# Substitutions in a minibinder against an archaeal DUF998 protein

The target was a DUF998 domain-containing protein from Archaea.

Target sequence: MSEESVTDAKMLDWASKATLVLLVLVLWQGASGIANFGYSIGDMNLGSSHGHSGEFAFLVSIAIVAMVVRSKTDSSQLKGMAFGLPVMFLVQIGLGYMMSSMTWSGMLHVMLALGIMSHATILWYHLKSAAS

Starting minibinder: SPFLPDASDPAGRRFRLMVALVAALAGEPPEELLRFLLGDPDDPDREVFLELIRRFRDDPDGDALLDLIAYLASQ

A model of the two together, with the target as the first chain:
Amino acid sequence: MSEESVTDAKMLDWASKATLVLLVLVLWQGASGIANFGYSIGDMNLGSSHGHSGEFAFLVSIAIVAMVVRSKTDSSQLKGMAFGLPVMFLVQIGLGYMMSSMTWSGMLHVMLALGIMSHATILWYHLKSAAS
Amino acid sequence: SPFLPDASDPAGRRFRLMVALVAALAGEPPEELLRFLLGDPDDPDREVFLELIRRFRDDPDGDALLDLIAYLASQ
Repeated sequence: MSEESVTDAKMLDWASKATLVLLVLVLWQGASGIANFGYSIGDMNLGSSHGHSGEFAFLVSIAIVAMVVRSKTDSSQLKGMAFGLPVMFLVQIGLGYMMSSMTWSGMLHVMLALGIMSHATILWYHLKSAAS
Repeated sequence: SPFLPDASDPAGRRFRLMVALVAALAGEPPEELLRFLLGDPDDPDREVFLELIRRFRDDPDGDALLDLIAYLASQ
């Protein structure tokens, strides 16, 4: 069931779709990030594509926060989960910068990517449920 | 610090702006943090960005979001 207030379910549906786009971007980030571990797919510049898509993913996460806030949902869970996305992407980008100077940061970078996938999938499910 | 790349690098500058955006959305960041991320309070670029954040924070509509995205993309 959707929220009982004047919550804009259409806005939550848009947020869920934006979260699906984010999931695709995170999958691309995983594939393109392999270049930072010395693997390449032909002559493609996977490192540059990975960096640009990470910044775009952050911007998509900010748009998701805006949509959730504009929906006027009373759910602190939805708002907290949505805000968690841009925070996690900032940490991820920061870990990416550390990889050249700290060996262990690459492991955390990969582990956080899995955490972002899980968080975004759960958020998508909750947004979709709240929109219906 | 290793989390905060040099501001002279365009990617590093964009990262600092993104950190400032999230910090300002979370609350009222202290002046020391703003100075570290964005530079001196007299810097007009800093005030342009902080004004964009305030507009988005006060009313997160499509226009405010697009203005923020356009500013970040122009850096």

All the structures and binding effects described here came from computational prediction, not from measurement.

## 1. Phe3→Lys and Leu65→Lys

The first variant put lysines in place of the binder's Phe3, a loop residue resting on target Met98, and Leu65, which lay in helix 4 against target Ile62 and Ala66. It was predicted to bind far more weakly than the starting design. No reliable pose emerged. Charges probably suited these nonpolar contacts poorly, though neither lysine could be blamed individually.

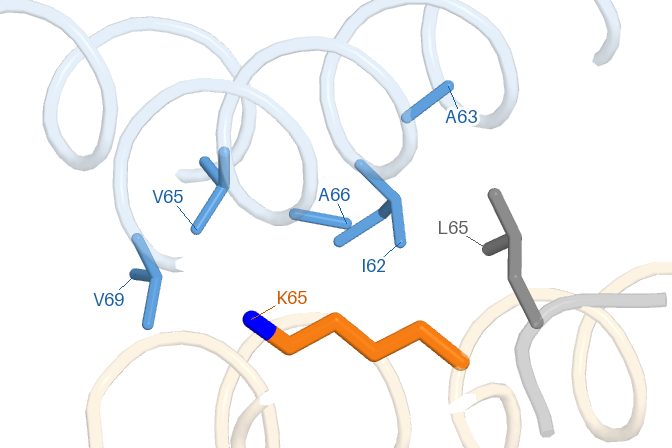
Leu65→Lys near target Ile62, Val65 and Ala66, with the variant laid onto the earlier pose and the old side chain gray, the new one orange and target residues blue. In every panel, a dashed line is a polar contact in that particular model; the discussion ignores those that don't recur across predictions.

## 2. Ile69→Val

Binder Ile69, which touched target Leu59 from helix 4, was shortened to valine. According to the structural model, this decreased binding. Valine reached both Leu59 and Ile62 of the target, so the contacts alone did not explain the loss.

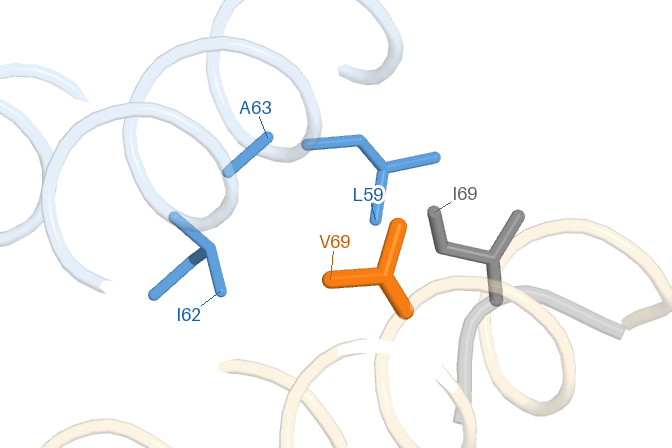
Ile69→Val beside target Leu59, Ile62 and Ala63.

## 3. Leu66→Phe

Binder Leu66, also in helix 4, had no consistent target contact and became phenylalanine. Per the model, this probably boosted affinity, and the substitution was carried forward. The ring lay against target Ala66 and Arg70, suggesting that the larger, flatter side chain covered surface that leucine had left unused.

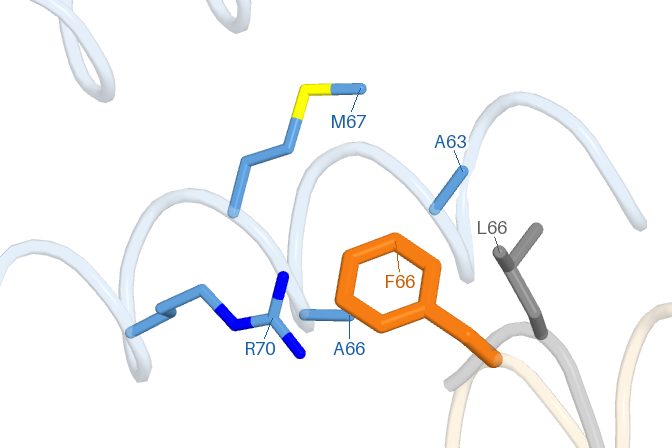
Leu66→Phe near target Ala66 and Arg70, with the old binder laid onto the new pose.

## 4. Phe15→Ser and Asp61→Glu

Serine replaced binder Phe15, which sat in helix 1 against target Leu90, Ile93, Gly94 and Tyr97, and glutamate replaced Asp61, a loop residue touching target Lys72. The model expected binding to fall. Glu61 touched target Arg70 and Lys72, but Ser15 held none of the ring's contacts. Uncovering that hydrophobic patch seemed the likelier cause, although the substitutions were not separated.

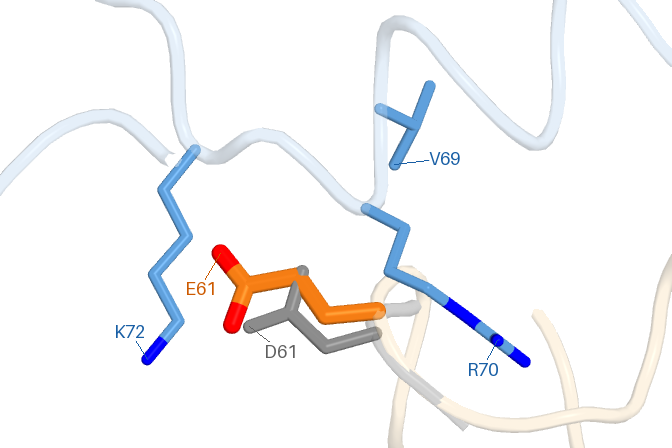
Asp61→Glu beside target Val69, Arg70 and Lys72.

## 5. Ile69→Val

Valine was tried again at binder position 69, where isoleucine, with Phe66 present, now touched target Ile62 and Ala63. The variant was predicted to bind more weakly than the best design so far. Val69 met target Leu59 instead. Binder Pro5 and Phe56 gained contacts, while Val22, Asp61 and Gly62 lost theirs with target Pro86, Lys72 and Arg70, respectively. Both valine results suggested that isoleucine's extra carbon helped seat helix 4.

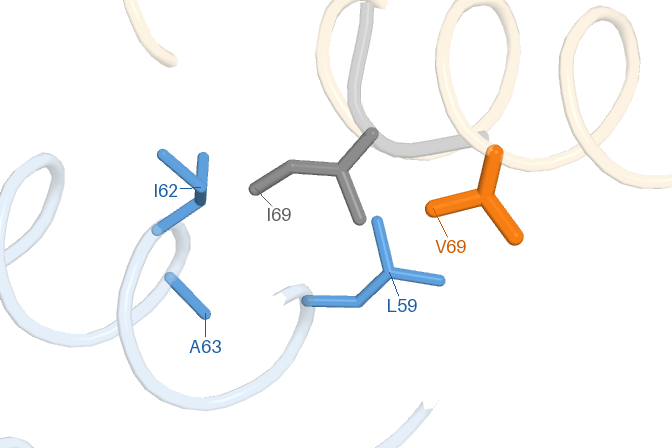
Ile69→Val with target Leu59, Ile62 and Ala63.

## 6. Leu25→Phe

Binder Leu25, which leaned on target Phe83 from helix 1, became phenylalanine. According to the structural model, this sharply decreased binding. The binder could not be placed with confidence, so I could only guess that a rigid ring did not fit beside Phe83.

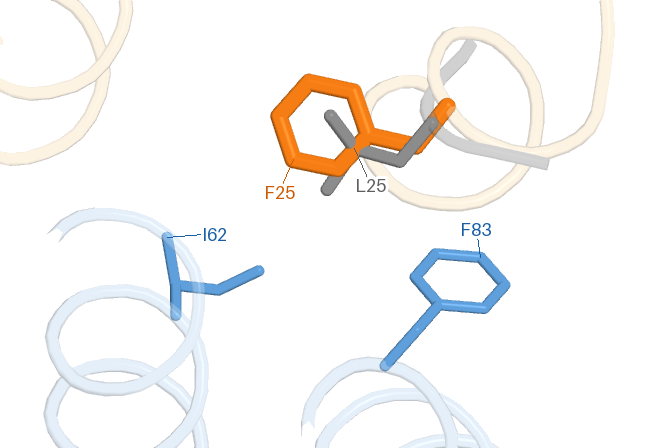
Leu25→Phe near target Ile62 and Phe83.

## 7. Leu25→Arg and Leu34→Ile

The same leucine on target Phe83 became arginine, while binder Leu34, in helix 2 and without a regular target partner, became isoleucine. Per the model, the pair probably lowered affinity a great deal. Arg25 still touched Phe83, and Ile34 stayed off the target. Binder Pro5 gained target Tyr97, but Val22, Asp61 and Gly62 lost their contacts with target Pro86, Lys72 and Arg70. Either substitution might have shifted the binder.

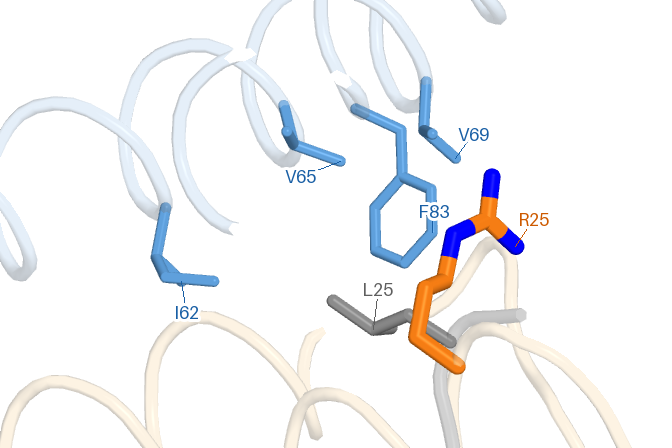
Leu25→Arg among target Ile62, Val65, Val69 and Phe83.

## 8. Arg46→Pro and Arg57→Pro

Prolines replaced binder Arg46 in helix 3 and Arg57 in a loop, neither of which held a lasting target contact. The model expected binding to rise, and both were kept alongside Phe66.

The prolines did not engage the target either. Elsewhere, binder Asp61 turned its contact with target Lys72 into a salt bridge and binder Arg14 settled against target Glu55, while binder Ala26 and Gly62 let go of target Phe83 and Arg70. Proline restricts the backbone, so one or both may have acted by adjusting the binder's shape.

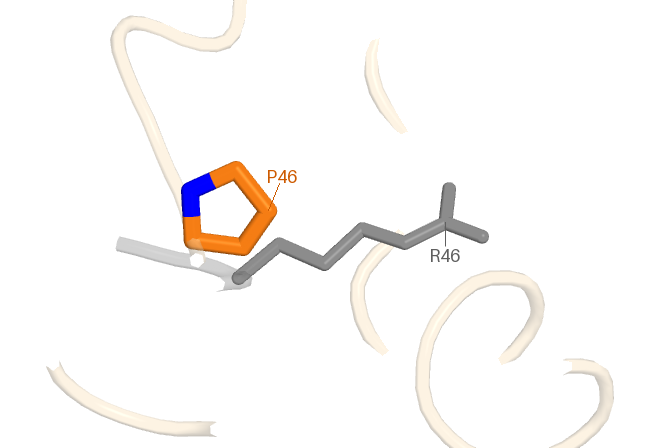
Arg46→Pro, with no target residue close enough to be drawn.

## 9. Gly62→Tyr

Binder Gly62, a loop residue that only grazed target Val69 and Arg70, became tyrosine. The variant was predicted to bind far more weakly than the best design so far. It gave no trustworthy pose. The loop may have needed glycine's small size or its unusual backbone freedom.

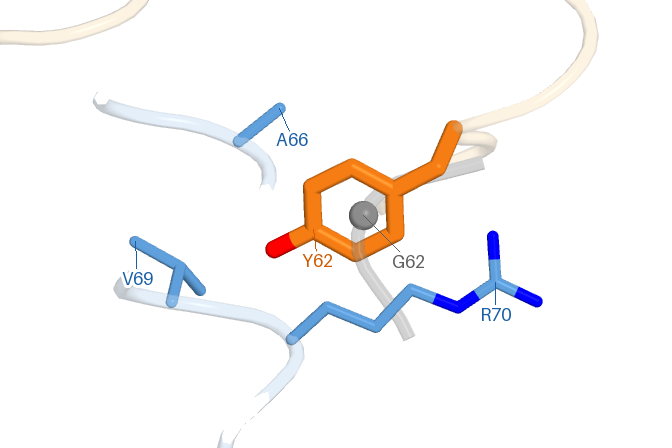
Gly62→Tyr near target Ala66, Val69 and Arg70.

## 10. Ala11→His

Histidine replaced binder Ala11 in helix 1, whose backbone hydrogen-bonded to target Tyr97. According to the structural model, this decreased binding. His11 merely brushed target Glu55 and Tyr97, and the hydrogen bond was gone, perhaps because the bulkier side chain kept the tyrosine from the backbone.

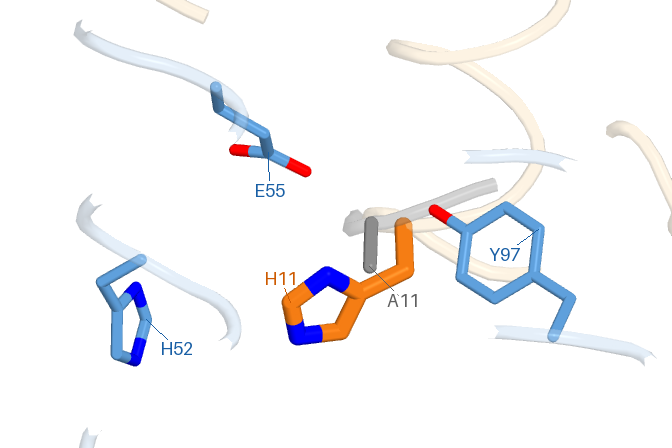
Ala11→His near target His52, Glu55 and Tyr97.

## 11. Asp61→Tyr and Leu65→Met

Binder Asp61, with its salt bridge to target Lys72 and backbone hydrogen bond to target Arg70, became tyrosine, and Leu65, on target Ala66, became methionine. Per the model, this probably lowered affinity severely. Tyr61 moved to target Val65 and Val69, Met65 moved to target Ile62, and binder Val22 lost target Phe83. The new nonpolar contacts apparently could not replace the polar anchor, though methionine may have contributed to the loss.

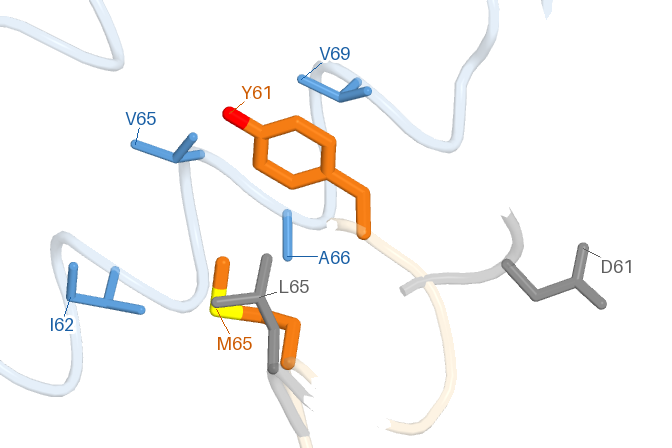
Asp61→Tyr and Leu65→Met near target Ile62, Val65, Ala66 and Val69, with the old binder laid onto the new pose.

## 12. Val19→Phe

Binder Val19, which met target Leu90 from helix 1, was enlarged to phenylalanine. The model expected binding to hold about level, and valine was retained. The ring touched only the same leucine, so the added bulk seemed to be tolerated without finding a new partner.

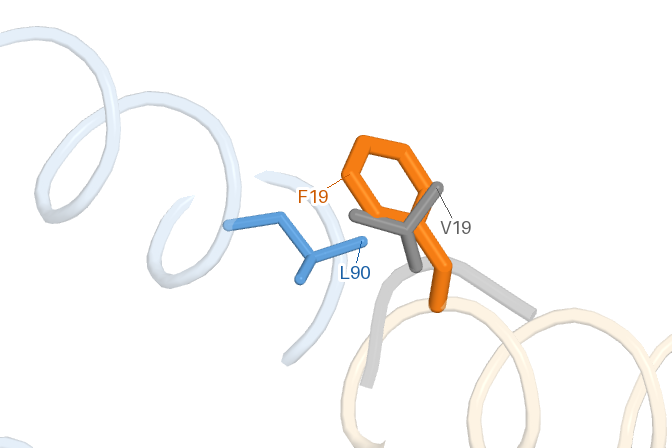
Val19→Phe beside target Leu90.

## 13. Phe15→Tyr and Leu72→Val

Binder Phe15, on the target patch from Leu90 to Tyr97, became tyrosine, and Leu72, touching target Leu59 from helix 4, became valine. The variant was predicted to bind more weakly than the best design so far. Yet both positions kept their partners, Tyr15 added a hydrogen bond to the backbone of target Leu90, and binder Pro2, Phe66 and Ile69 gained contacts. None of this explained the loss; burying a hydroxyl or shortening the leucine may have carried a cost.

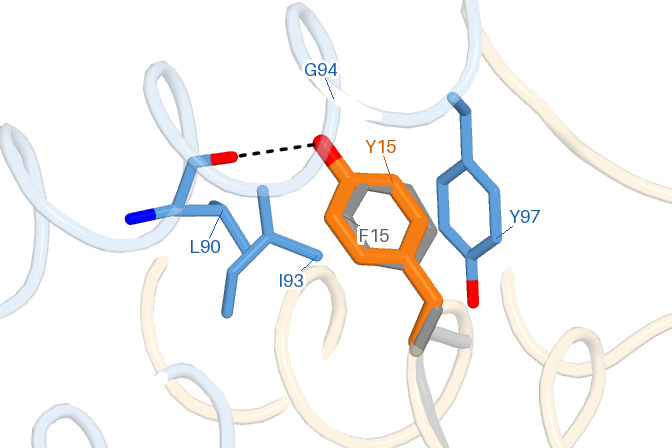
Phe15→Tyr against target Leu90, Ile93, Gly94 and Tyr97.

## 14. Arg14→Lys and Pro60→Trp

Lysine replaced binder Arg14, salt-bridged from helix 1 to target Glu55, and tryptophan replaced Pro60, a loop residue skimming target Val69, Arg70 and Lys72. According to the structural model, the pair greatly decreased binding. Lys14 preserved the salt bridge and Trp60 lay on Val69, but binder Asp61 and Phe66 both lost Arg70. That hinted at a disturbed loop, without clearing the lysine.

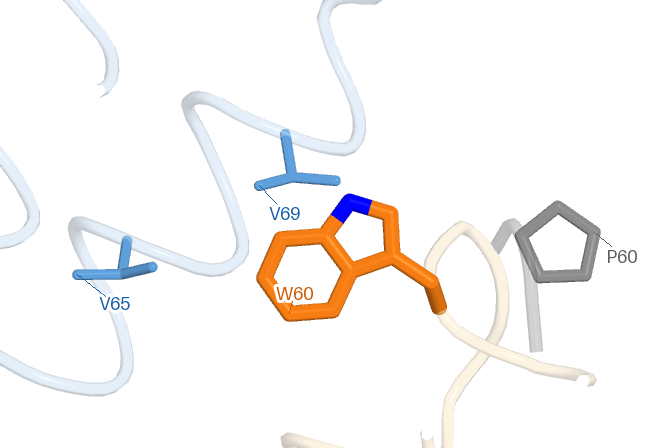
Pro60→Trp near target Val65 and Val69, with the old binder laid onto the new pose.

## 15. Leu25→Arg

Binder Leu25, still against target Phe83, became arginine, this time alone. Per the model, this probably boosted affinity, and the variant became the best design so far. Arg25 stayed on Phe83, while binder Ala26, Leu65 and Phe66 gained target Phe83, Ile62 and Ala63, respectively.

Arginine's flexible stem and charged tip can both lie favorably against an aromatic ring, which may have helped. Variant 7 had included Leu34→Ile and lacked the two prolines, and either difference could have accounted for its opposite result.

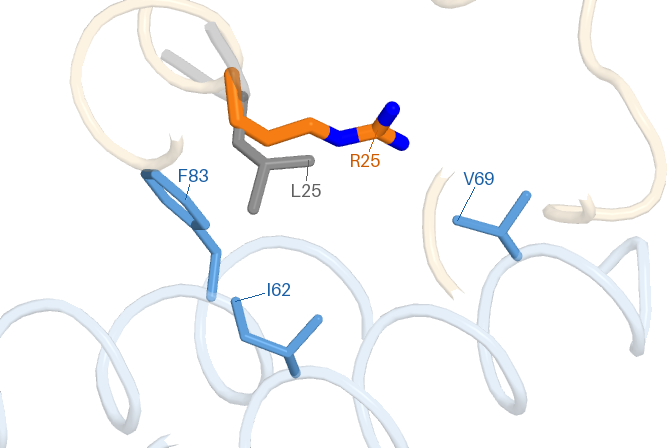
Leu25→Arg near target Ile62, Val69 and Phe83.

## 16. Pro60→Ser and Asp61→Ser

Serines replaced binder Pro60, in glancing contact with target Val69, Arg70 and Lys72, and Asp61, bonded to the last two. The model expected binding to fall. Ser60 made the same light contacts and Ser61 kept the backbone hydrogen bond to Arg70, but the Lys72 salt bridge disappeared. The missing charge was a plausible cause, as was a looser loop.

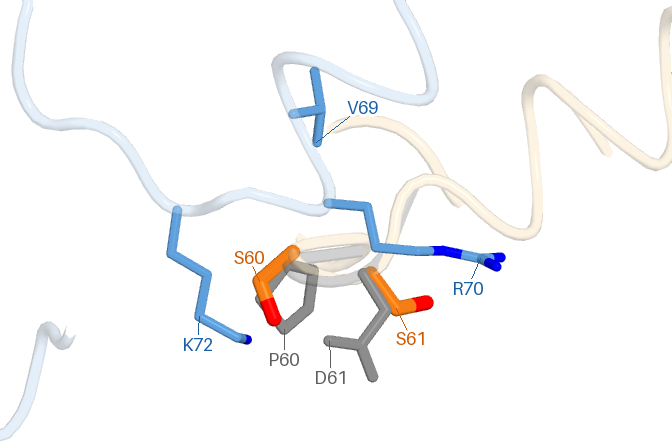
Pro60→Ser and Asp61→Ser beside target Val69, Arg70 and Lys72.

## 17. Leu72→Asn

Binder Leu72, resting on target Leu59, became asparagine. The variant was predicted to bind far more weakly than the best design so far, and no convincing pose was found. Asparagine is close to leucine in size but polar, so the site probably required a hydrophobic partner.

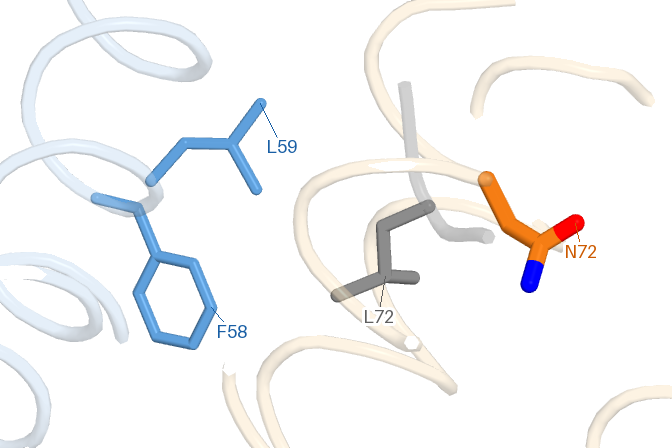
Leu72→Asn near target Phe58 and Leu59, with the variant laid onto the earlier pose.

## 18. Gly12→Lys and Arg25→Met

In binder helix 1, Gly12, just within reach of target Tyr97, became lysine, and Arg25, on target Phe83, became methionine. According to the structural model, this decreased binding. Lys12 found no stable partner, while Met25 touched target Ile62, Val65 and Phe83. Binder Pro5, Ala26 and Ile69 lost target Tyr97, Phe83 and Leu59, respectively. Those losses may have outweighed methionine's wider reach, whichever substitution caused them.

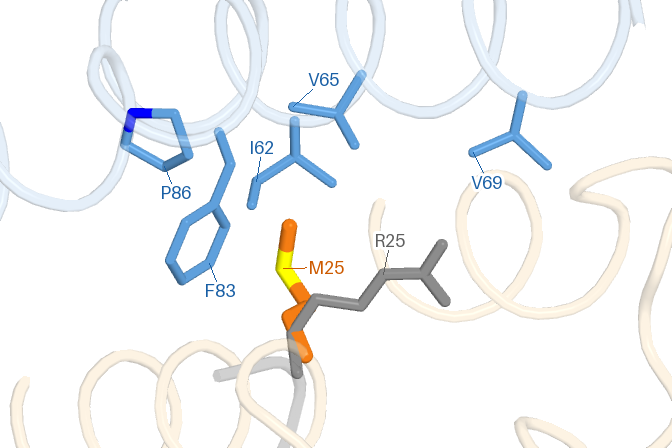
Arg25→Met among target Ile62, Val65, Val69, Phe83 and Pro86.

## The final design and what the target favored

The best design overall was variant 15, carrying Leu25→Arg, Arg46→Pro, Arg57→Pro and Leu66→Phe. It was predicted to bind far better than the starting design, with a confidently modelled interface.

Final sequence: SPFLPDASDPAGRRFRLMVALVAARAGEPPEELLRFLLGDPDDPDPEVFLELIRRFPDDPDGDALFDLIAYLASQ

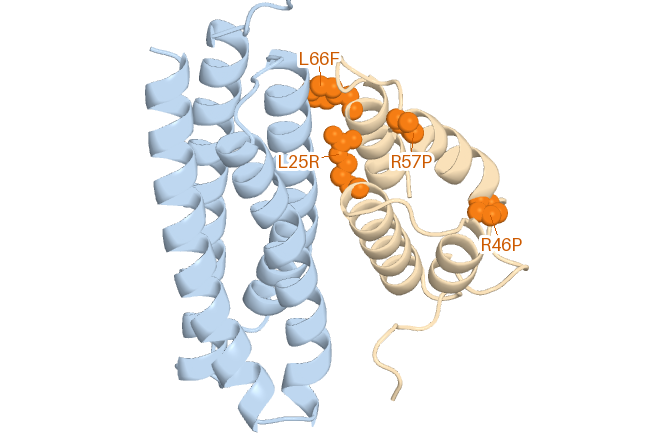
The whole final complex, with the target pale blue, the binder pale orange and the side chains that differ from the start as orange spheres.

The predictions favored two largely hydrophobic helical faces. In binder helix 1, Phe15 covered target Leu90, Ile93, Gly94 and Tyr97, while Met18, Val19, Leu21, Val22 and Ala26 spread over target Phe58, Ile62, Phe83 and Leu90. Helix 4 ran along the target from Leu59 to Arg70, and did best with leucine at binder positions 65 and 72, phenylalanine at 66 and isoleucine at 69.

Around this core, the preferred design matched charges: binder Arg14 with target Glu55, binder Asp61 with target Lys72, and binder Asp63 with target Arg70. Arginine at binder position 25 suited target Phe83, at least with Leu34 and both new prolines present.

The predictions argued against polar or smaller residues on the hydrophobic contacts of helix 4, and against rings at binder positions 11, 25 and 62. They also favored leaving Phe15, Pro60 and Asp61 alone, although that evidence came only from paired substitutions.